User: My target is ZnuC from Clostridium, the ATP-binding protein of a zinc importer.

Target sequence: MNIPIIKIKNLVKKYDDRVIFDNVSLNIMKGESIALTGNNSMGKSTLIKALCGLTSINSGEIIRDKNLKFNYIPEKFSQLNIKAGEYIKLIGEIEGISKDNLLKKTNYFYKEFNLEKMINISMKNLSKGTLQKISVIQAFLSKPYILLLDEPLSGQDSESQKMFIKMVKELIKDDVTVIMSCHESFLID

Starting minibinder, 64 residues: MRIKVKRGDVTVTYDFDIDDRGNLVIRVRVRPTDADDDDTDSVLAAKLYIIDPNGKLDNLVKIP

Co-folded model of the target and the binder:
């Protein structure tokens, strides 16, 4: 049952002279939920990005198990001149979701997040809170092995936060490994 | 190897590599078309796939 899916050995990450990590080691087990807390927001984001291969490391190793799929969702979500529904459709296409399954999932999420009237609006014209909802929905279109979330609760009202937490708990029940940054720990395995 | 697919204001970048164990490593980044390729702060979503030599890509990733 304790199968490490990611091993971090002696990780060093620097930006110029600023040390982000100095000799960090950590094992992440399959199905584990990990909340990255604390005041070092650059460190949390940098770790999440390194885990999904978005940024390099200066020394050490990140050893990932095989036959894995990682999904990364950033904290900030750019305003784009594309309809929100078309963006979600593109993400579904990238993930290989059938049209029928995508329609079922999006209809469910649009209703649950009160977004039915927003999907035909260009994302550049949506509020920050609405954009964050779109960013969260894309994380749940398919089931990854590992889900990496950067401040996913930031900018959400309390009802949306409760919905997000419920959805993450369902993934954890399905043995998905979840790593997220947040100001406060709310999901302790 | 890199493939870019533009869909209006969004660009999807696929990077293909083989790691030291012979696994196929696919990095997918979704970003604004106008964003710098090296700007990780502009990424809207990213995916990482690690597939052993006997694995296959069906139902894991699709190039639109």
């Amino acid at each position: 049952m304790n199968i490490p899916i990611i091993k971090i050995k002696n990780l060093v990450k620097k930006y110029d002279d600023r040390v982000i990590f100095d000799n960090v080691s950590l094992n992440i087990m399959k199905g584990e939920s990990i909340a990255l807390t604390g005041n070092n927001s650059m460190g949390k984001s940098t770790l999440i990005k390194a885990l999904c291969g978005l940024t390099s490391i200066n020394s050490g190793e990140i050893i990932r198990d095989k036959n894995l799929k990682f999904n990364y969702i950033p904290e900030k979500f750019s305003q784009l001149n594309i309809k929100a529904g078309e963006y979600i459709k593109l993400i579904g296409e990238i993930e290989g979701i059938s049209k029928d399954n995508l329609l079922k999932k999006t209809n469910y999420f649009y209703k649950e997040f009160n977004l039915e009237k927003m999907i035909n609006i260009s994302m550049k014209n949506l509020s920050k809170g609405t954009l964050q909802k779109i960013s969260v929905i894309q994380a749940f279109l398919s089931k990854p092995y590992i889900l990496l979330l950067d401040e996913p609760l930031s900018g959400q009202d309390s009802e949306s936060q409760k919905m997000f937490i419920k959805m993450v708990k369902e993934l954890i029940k399905d043995d998905v490994t979840v790593i997220m940054s947040c100001h406060e720990s709310f999901l302790i395995d | 190897m890199r493939i870019k697919v533009k869909r209006g204001d969004v660009t999807v970048t696929y990077d293909f590599d083989i790691d030291d164990r012979g696994n196929l490593v696919i990095r997918v980044r979704v970003r604004p078309t106008d964003a710098d390729d090296d700007d990780t702060d502009s990424v809207l979503a990213a995916k990482l796939y690690i597939i052993d030599p006997n694995g296959k890509l069906d139902n894991l990733v699709k190039i639109p």

Where does the binder sit?

Advisor: Its fourth strand pairs with the target strand carrying Phe70 and Tyr72. Other binder residues cover the target's Leu54 and Leu80 loops and the helix bearing Leu90, Ile94 and Glu95. All structures and binding changes here are computed predictions, unconfirmed by measurement.

User: Take the binder mutations Val10→Tyr and Thr40→Tyr. Val10 rests on target Ile82 and Leu90, while Thr40 touches Leu54 and hydrogen-bonds to Lys49. Is this variant an improvement or a regression?

Advisor: A large predicted regression. No reliable bound arrangement emerges. One or both rings may be too bulky, but this pair cannot tell us which.

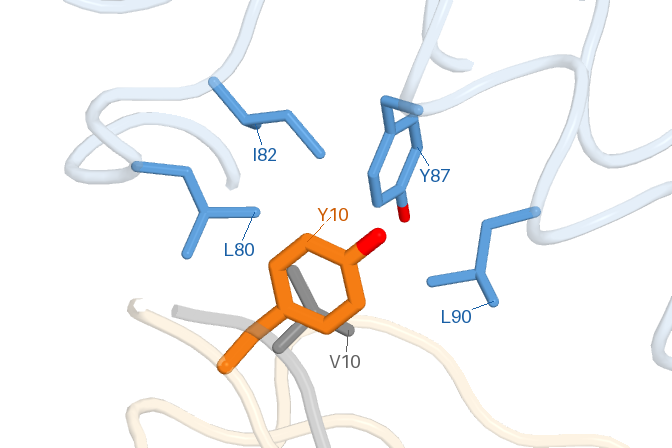
Val10→Tyr is shown near target Ile82 and Leu90, with the old side chain gray, the new one orange and target residues blue. Only one of the repeated predictions is pictured each time, with dashes for its possible hydrogen bonds; a bond that most other predictions lack is treated as absent in the text.

User: Assume Val30→Phe and Lys62→Asp are introduced. Val30 contacts target Ile91; Lys62 touches Gly96 and shares a backbone hydrogen bond with Ile94. Is binding predicted to drop?

Advisor: Yes, it is predicted to drop, and the binder's placement becomes uncertain. Either crowding by the ring or the charge reversal could be responsible.

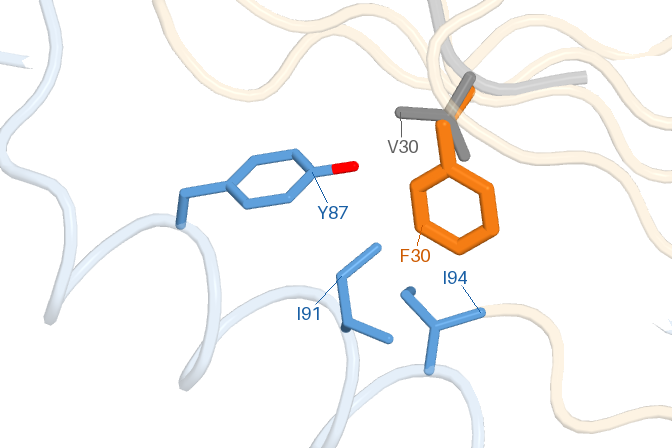
Val30→Phe is shown with target Tyr87, Ile91 and Ile94.

User: Ala46 lies against target Leu54 and Tyr72, and Ile50 against Arg64 and Lys66. Does Ala46→Ile with Ile50→Tyr make a poorer binder?

Advisor: Yes, a poorer one in the prediction, with no dependable pose. Both positions form backbone hydrogen bonds with the target, so larger side chains might pry the paired strands apart.

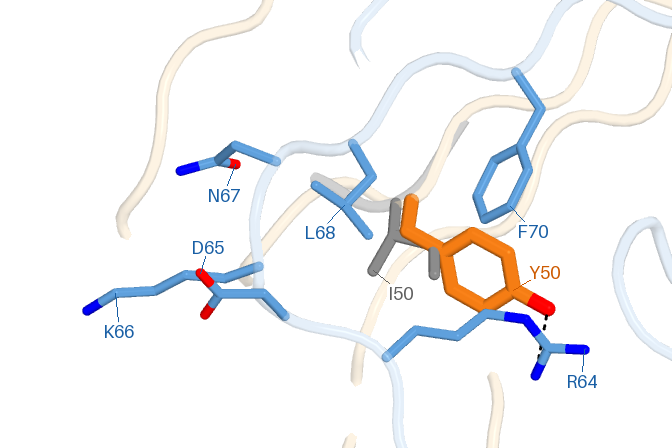
Ile50→Tyr is shown with target Arg64, Lys66 and Leu68.

User: Does Ala46→Gly alone, at that contact with target Leu54 and Tyr72, tend to improve or spoil binding?

Advisor: It is predicted to spoil it. The new contacts are uncertain, but glycine removes the methyl group and loosens the backbone, which probably costs both packing and strand stability.

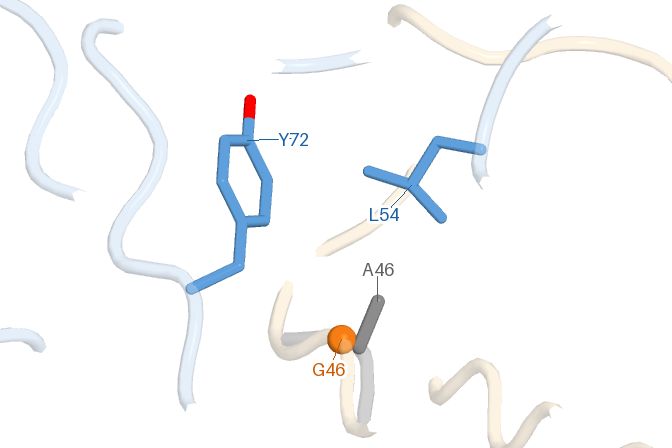
Ala46→Gly is shown with target Leu54 and Tyr72.

User: Pro32 sits against target Leu80, and Val61 grazes Ile94. Is Pro32→Thr with Val61→Trp an improvement or a regression?

Advisor: A computed regression, without a trustworthy placement. Losing proline's rigidity or accommodating tryptophan could each be costly.

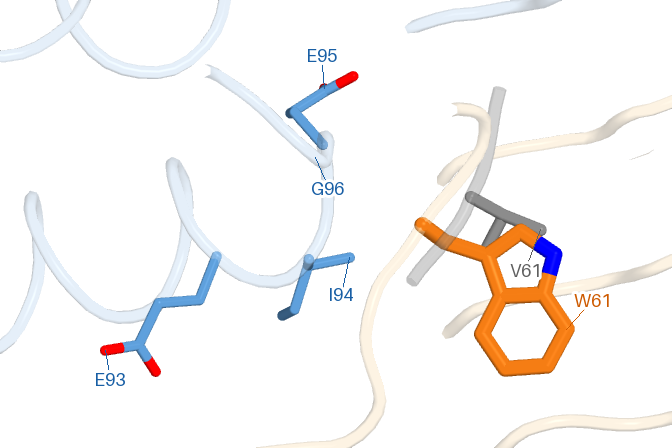
Val61→Trp is shown with target Glu93, Ile94 and Gly96.

User: Assume Val10→Tyr alone replaces the valine beside target Ile82 and Leu90. Is binding predicted to drop?

Advisor: Yes, predicted to drop steeply, with no clear pose. This mutation is therefore harmful even without Thr40→Tyr. The space between the target's loop and helix probably cannot hold tyrosine.

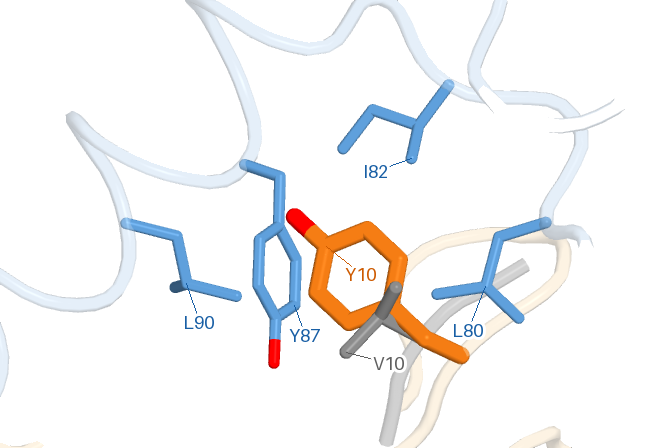
Val10→Tyr is shown with target Leu80, Ile82, Tyr87 and Leu90.

User: Lys47 hydrogen-bonds to target Asn71, leans on Ile94 and forms a salt bridge with Glu95. Is the Lys47→Arg variant a poorer binder?

Advisor: No, it is predicted to bind better and becomes the running best. Arginine keeps the salt bridge and hydrogen-bonds to both the side chain and backbone of target Gln138. Its broad guanidinium group can serve several partners at once, which seems to outweigh the nearby positive charge of target Lys69 and the loss of binder Leu44's backbone bond to Gln138.

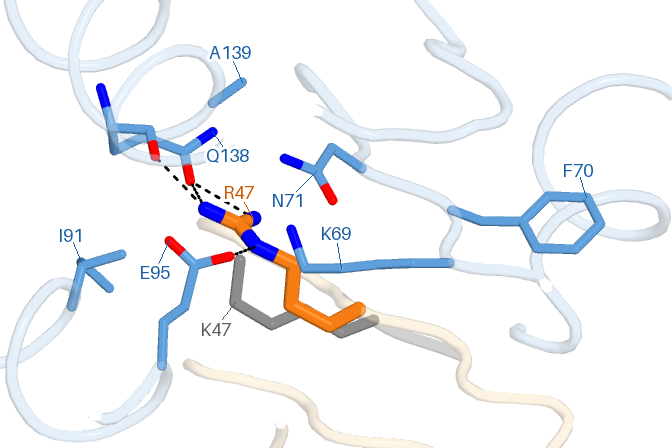
Lys47→Arg is shown with target Asn71, Glu95 and Gln138.

User: With Arg47 now linking target Glu95 and Gln138, does Arg47→Tyr tend to improve or spoil binding?

Advisor: It is expected to spoil it. Tyrosine touches target Asn71 and Ile94 and hydrogen-bonds to Glu95, but that apparently cannot replace arginine's salt bridge and bonds to Gln138.

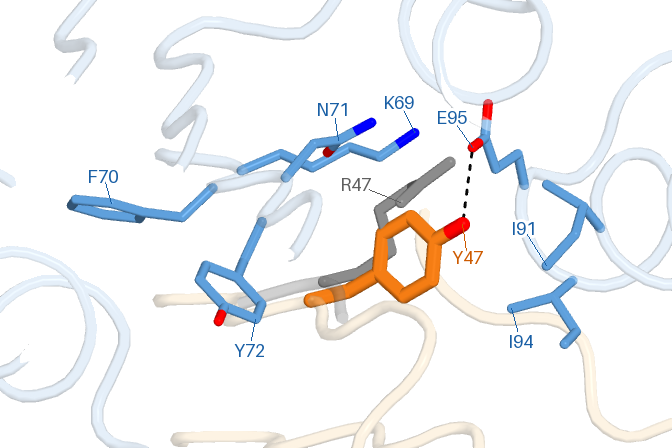
Arg47→Tyr is shown with target Asn71, Ile94 and Glu95.

User: Leu48 nestles among target Cys52, Arg64 and Phe70. Is Leu48→Glu an improvement or a regression over the running best?

Advisor: A large predicted regression. Glutamate keeps the backbone bond to Phe70 and gains a salt bridge with Arg64, but loses the Cys52 contact. Putting a charge in this largely oily spot likely costs more than the ion pair repays.

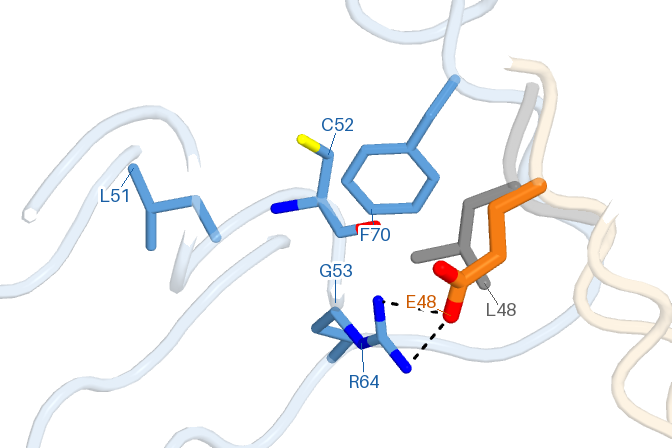
Leu48→Glu is shown with target Cys52, Arg64 and Phe70.

User: Asp9 touches target Asn81 and hydrogen-bonds to its backbone. Assuming Asp9→Tyr, is binding predicted to drop?

Advisor: No, it is predicted to stay about level, so Asp9 remains. Tyrosine also touches and hydrogen-bonds to Asn81, suggesting that quite different side chains can serve at this loop position.

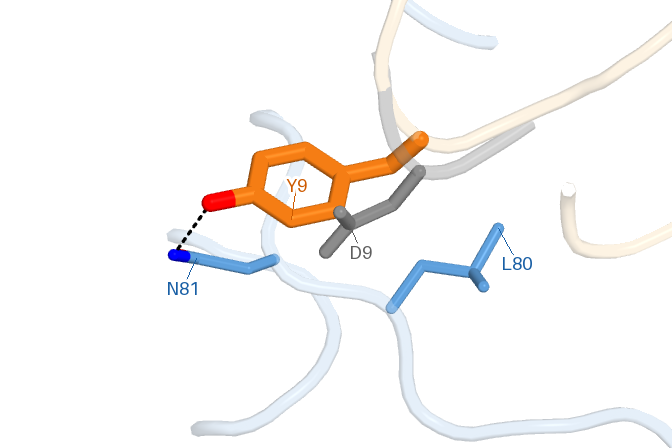
Asp9→Tyr is shown with target Leu80 and Asn81.

User: Does Ala46→Val, enlarging the residue facing target Leu54 and Tyr72, give a poorer binder?

Advisor: Yes, poorer as modelled. Valine keeps those contacts and adds target Cys52, so the contacts at this position don't explain the loss. Since glycine also does worse, the site probably fits a methyl group closely.

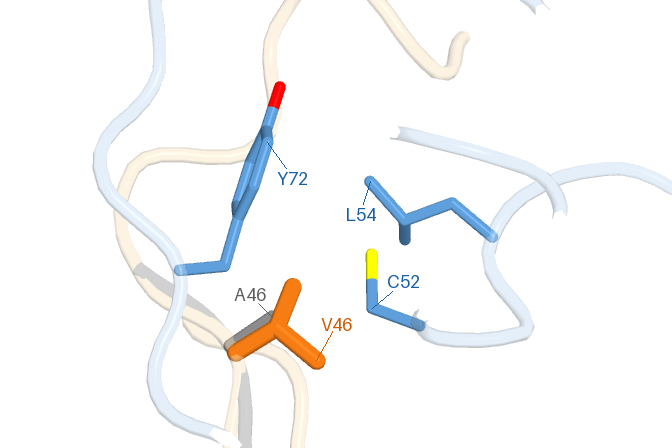
Ala46→Val is shown with target Cys52, Leu54 and Tyr72.

User: Ile51 only brushes target Asn67, and Asn59 has no lasting target partner. Do Ile51→Glu and Asn59→Arg together improve or spoil binding?

Advisor: They are predicted to spoil it. Glu51 still brushes Asn67, and Arg59 just reaches target Lys69. Repulsion there is possible, but such faint contacts offer no firm explanation.

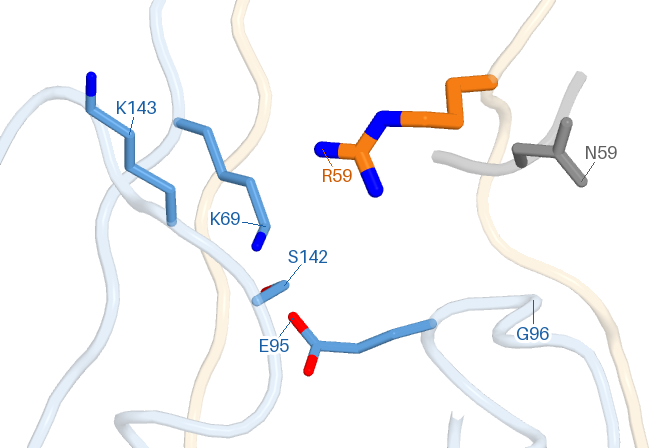
Asn59→Arg is shown with target Lys69, Glu95 and Lys143.

User: Thr40 rests on target Lys49, and Arg47 holds Glu95 and Gln138. Is Thr40→Asp with Arg47→Lys an improvement or a regression?

Advisor: A large computed regression. Lysine retains the salt bridge but gives up arginine's bonds to Gln138, while Asp40 only skims target Lys49, Leu54 and Thr55. Undoing the arginine gain probably explains part of the drop. Aspartate may add to it, since it forms no salt bridge with Lys49.

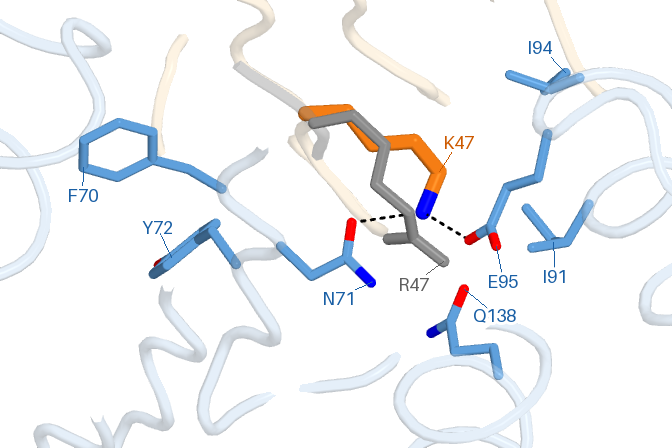
Arg47→Lys is shown with target Asn71, Glu95 and Gln138.

User: Assume Asp9→Glu and Tyr49→Pro, replacing residues that contact target Asn81 and Lys69, respectively. Is binding predicted to drop?

Advisor: Yes, predicted to drop sharply, leaving no credible pose. Proline lacks a backbone NH and could distort the pairing strand, although its effect isn't separated from glutamate's.

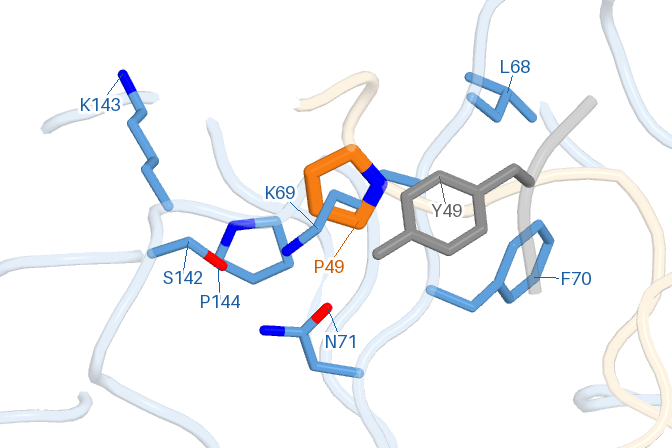
Tyr49→Pro is laid onto the earlier design's pose, beside target Leu68, Lys69 and Phe70.

User: Arg21 hydrogen-bonds to the backbone of target Arg64, and Arg47 engages Glu95 and Gln138. Is the variant with Arg21→Asn and Arg47→Met a poorer binder?

Advisor: Yes, it is predicted to be poorer. Asn21 makes no persistent contact, and Met47 lies against target Ile94 and Glu95 without polar bonds. Losing those bonds is a plausible cause, though position 21 may contribute.

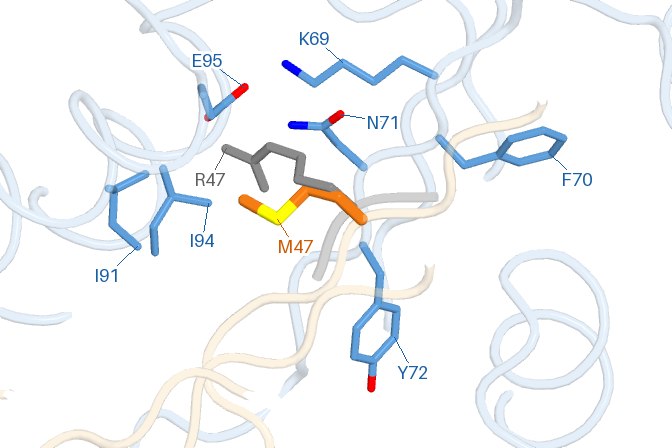
Arg47→Met is shown with target Asn71, Ile94 and Glu95.

User: Arg29 leans on target Leu54, and Val61 lightly touches Ile94. Do Arg29→Ala and Val61→Pro tend to improve or spoil binding?

Advisor: They are predicted to improve it, and both join Arg47 in the running best. Ala29 and Pro61 only graze those same partners, and binder Val10 and Val30 lose some packing, so the contacts don't explain the gain. Removing a charge beside Leu54 or stiffening the binder's loop might help.

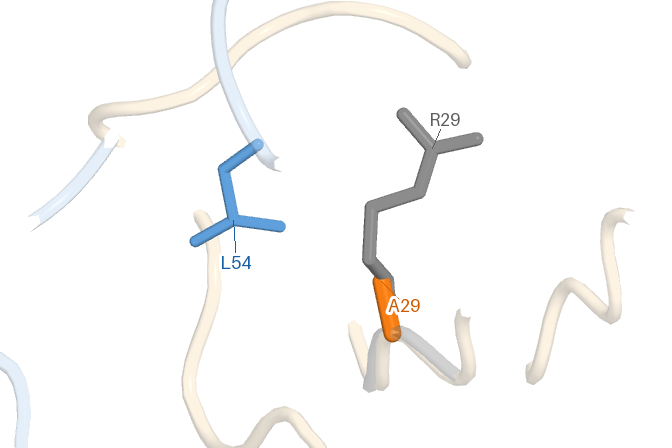
Arg29→Ala is shown with target Leu54.

User: Arg27 lies against target Gly53, while Arg47 still bonds to Glu95 and Gln138. Is Arg27→Ser with Arg47→Phe an improvement or a regression?

Advisor: A predicted regression. Ser27 has no stable partner, and Phe47 touches target Asn71, Ile94 and Glu95 without polar bonds. This fits a preference for arginine at 47, though neither mutation is isolated.

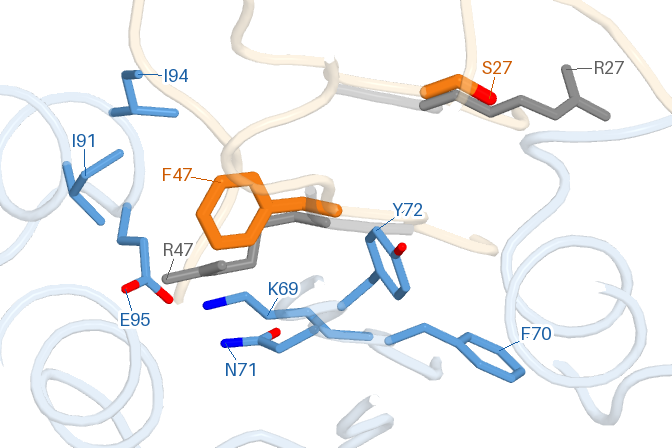
Arg47→Phe and Arg27→Ser are shown with target Asn71, Ile94 and Glu95.

User: In the running best, Arg21 only just reaches target Ile63, and Arg27 contacts Gly53. Assuming Arg21→Pro and Arg27→Leu, is binding predicted to drop?

Advisor: No, it is predicted to rise, and both are kept. Pro21 has no steady partner on the target, while Leu27 settles against target Leu54. Hydrophobic packing, a stiffer loop or less positive charge near this basic surface could each contribute.

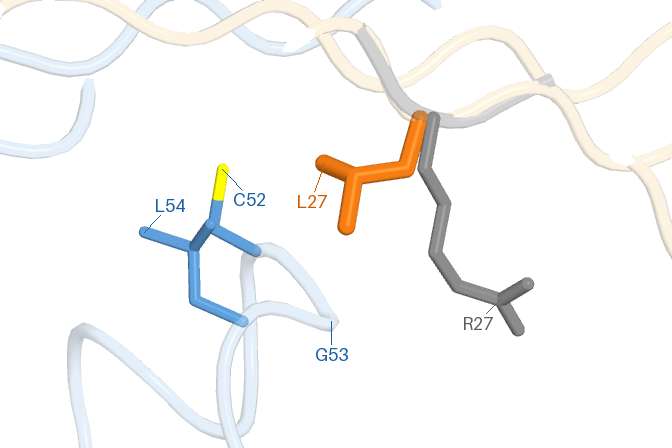
Arg27→Leu is shown with target Cys52, Gly53 and Leu54.

User: Which design is best overall?

Advisor: The one carrying Arg21→Pro, Arg27→Leu, Arg29→Ala, Lys47→Arg and Val61→Pro. It is predicted to bind far better than the start, with a confidently modelled interface.

Its sequence: MRIKVKRGDVTVTYDFDIDDPGNLVILVAVRPTDADDDDTDSVLAARLYIIDPNGKLDNLPKIP

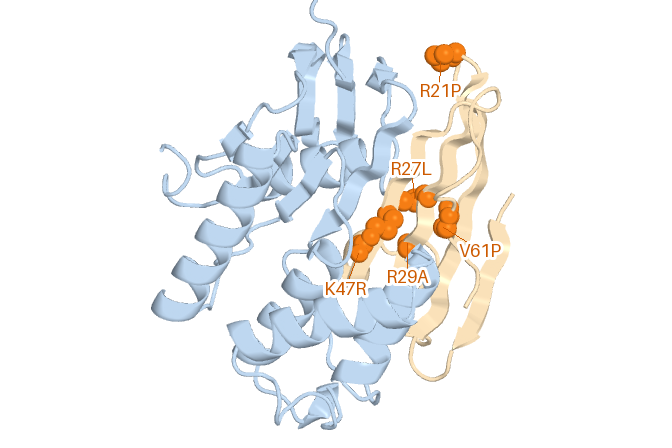
The whole final complex shows the target in pale blue, the binder in pale orange and side chains that differ from the start as orange spheres.

User: What does this target want from a binder?

Advisor: The predictions favor a regular strand paired with the target's backbone between Asn67 and Tyr72. On that binder strand, they favor a small alanine at 46, arginine at 47 to reach target Glu95 and Gln138, and hydrophobic leucine at 48 against target Cys52 and Phe70. Binder Tyr49 and Ile50 continue the contact.

Around this core, they favor compact valine at binder position 10 and accept aspartate or tyrosine at 9. Nonpolar residues at 27 and 29, near target Leu54, and loop prolines at 21 and 61 are also favored, though only as paired mutations.

They argue against tyrosine at 10, shrinking or enlarging Ala46, replacing Arg47, a negative charge at 48 and, less certainly, proline within the pairing strand. An added contact or salt bridge does not improve predicted binding when the side chain suits its surroundings poorly.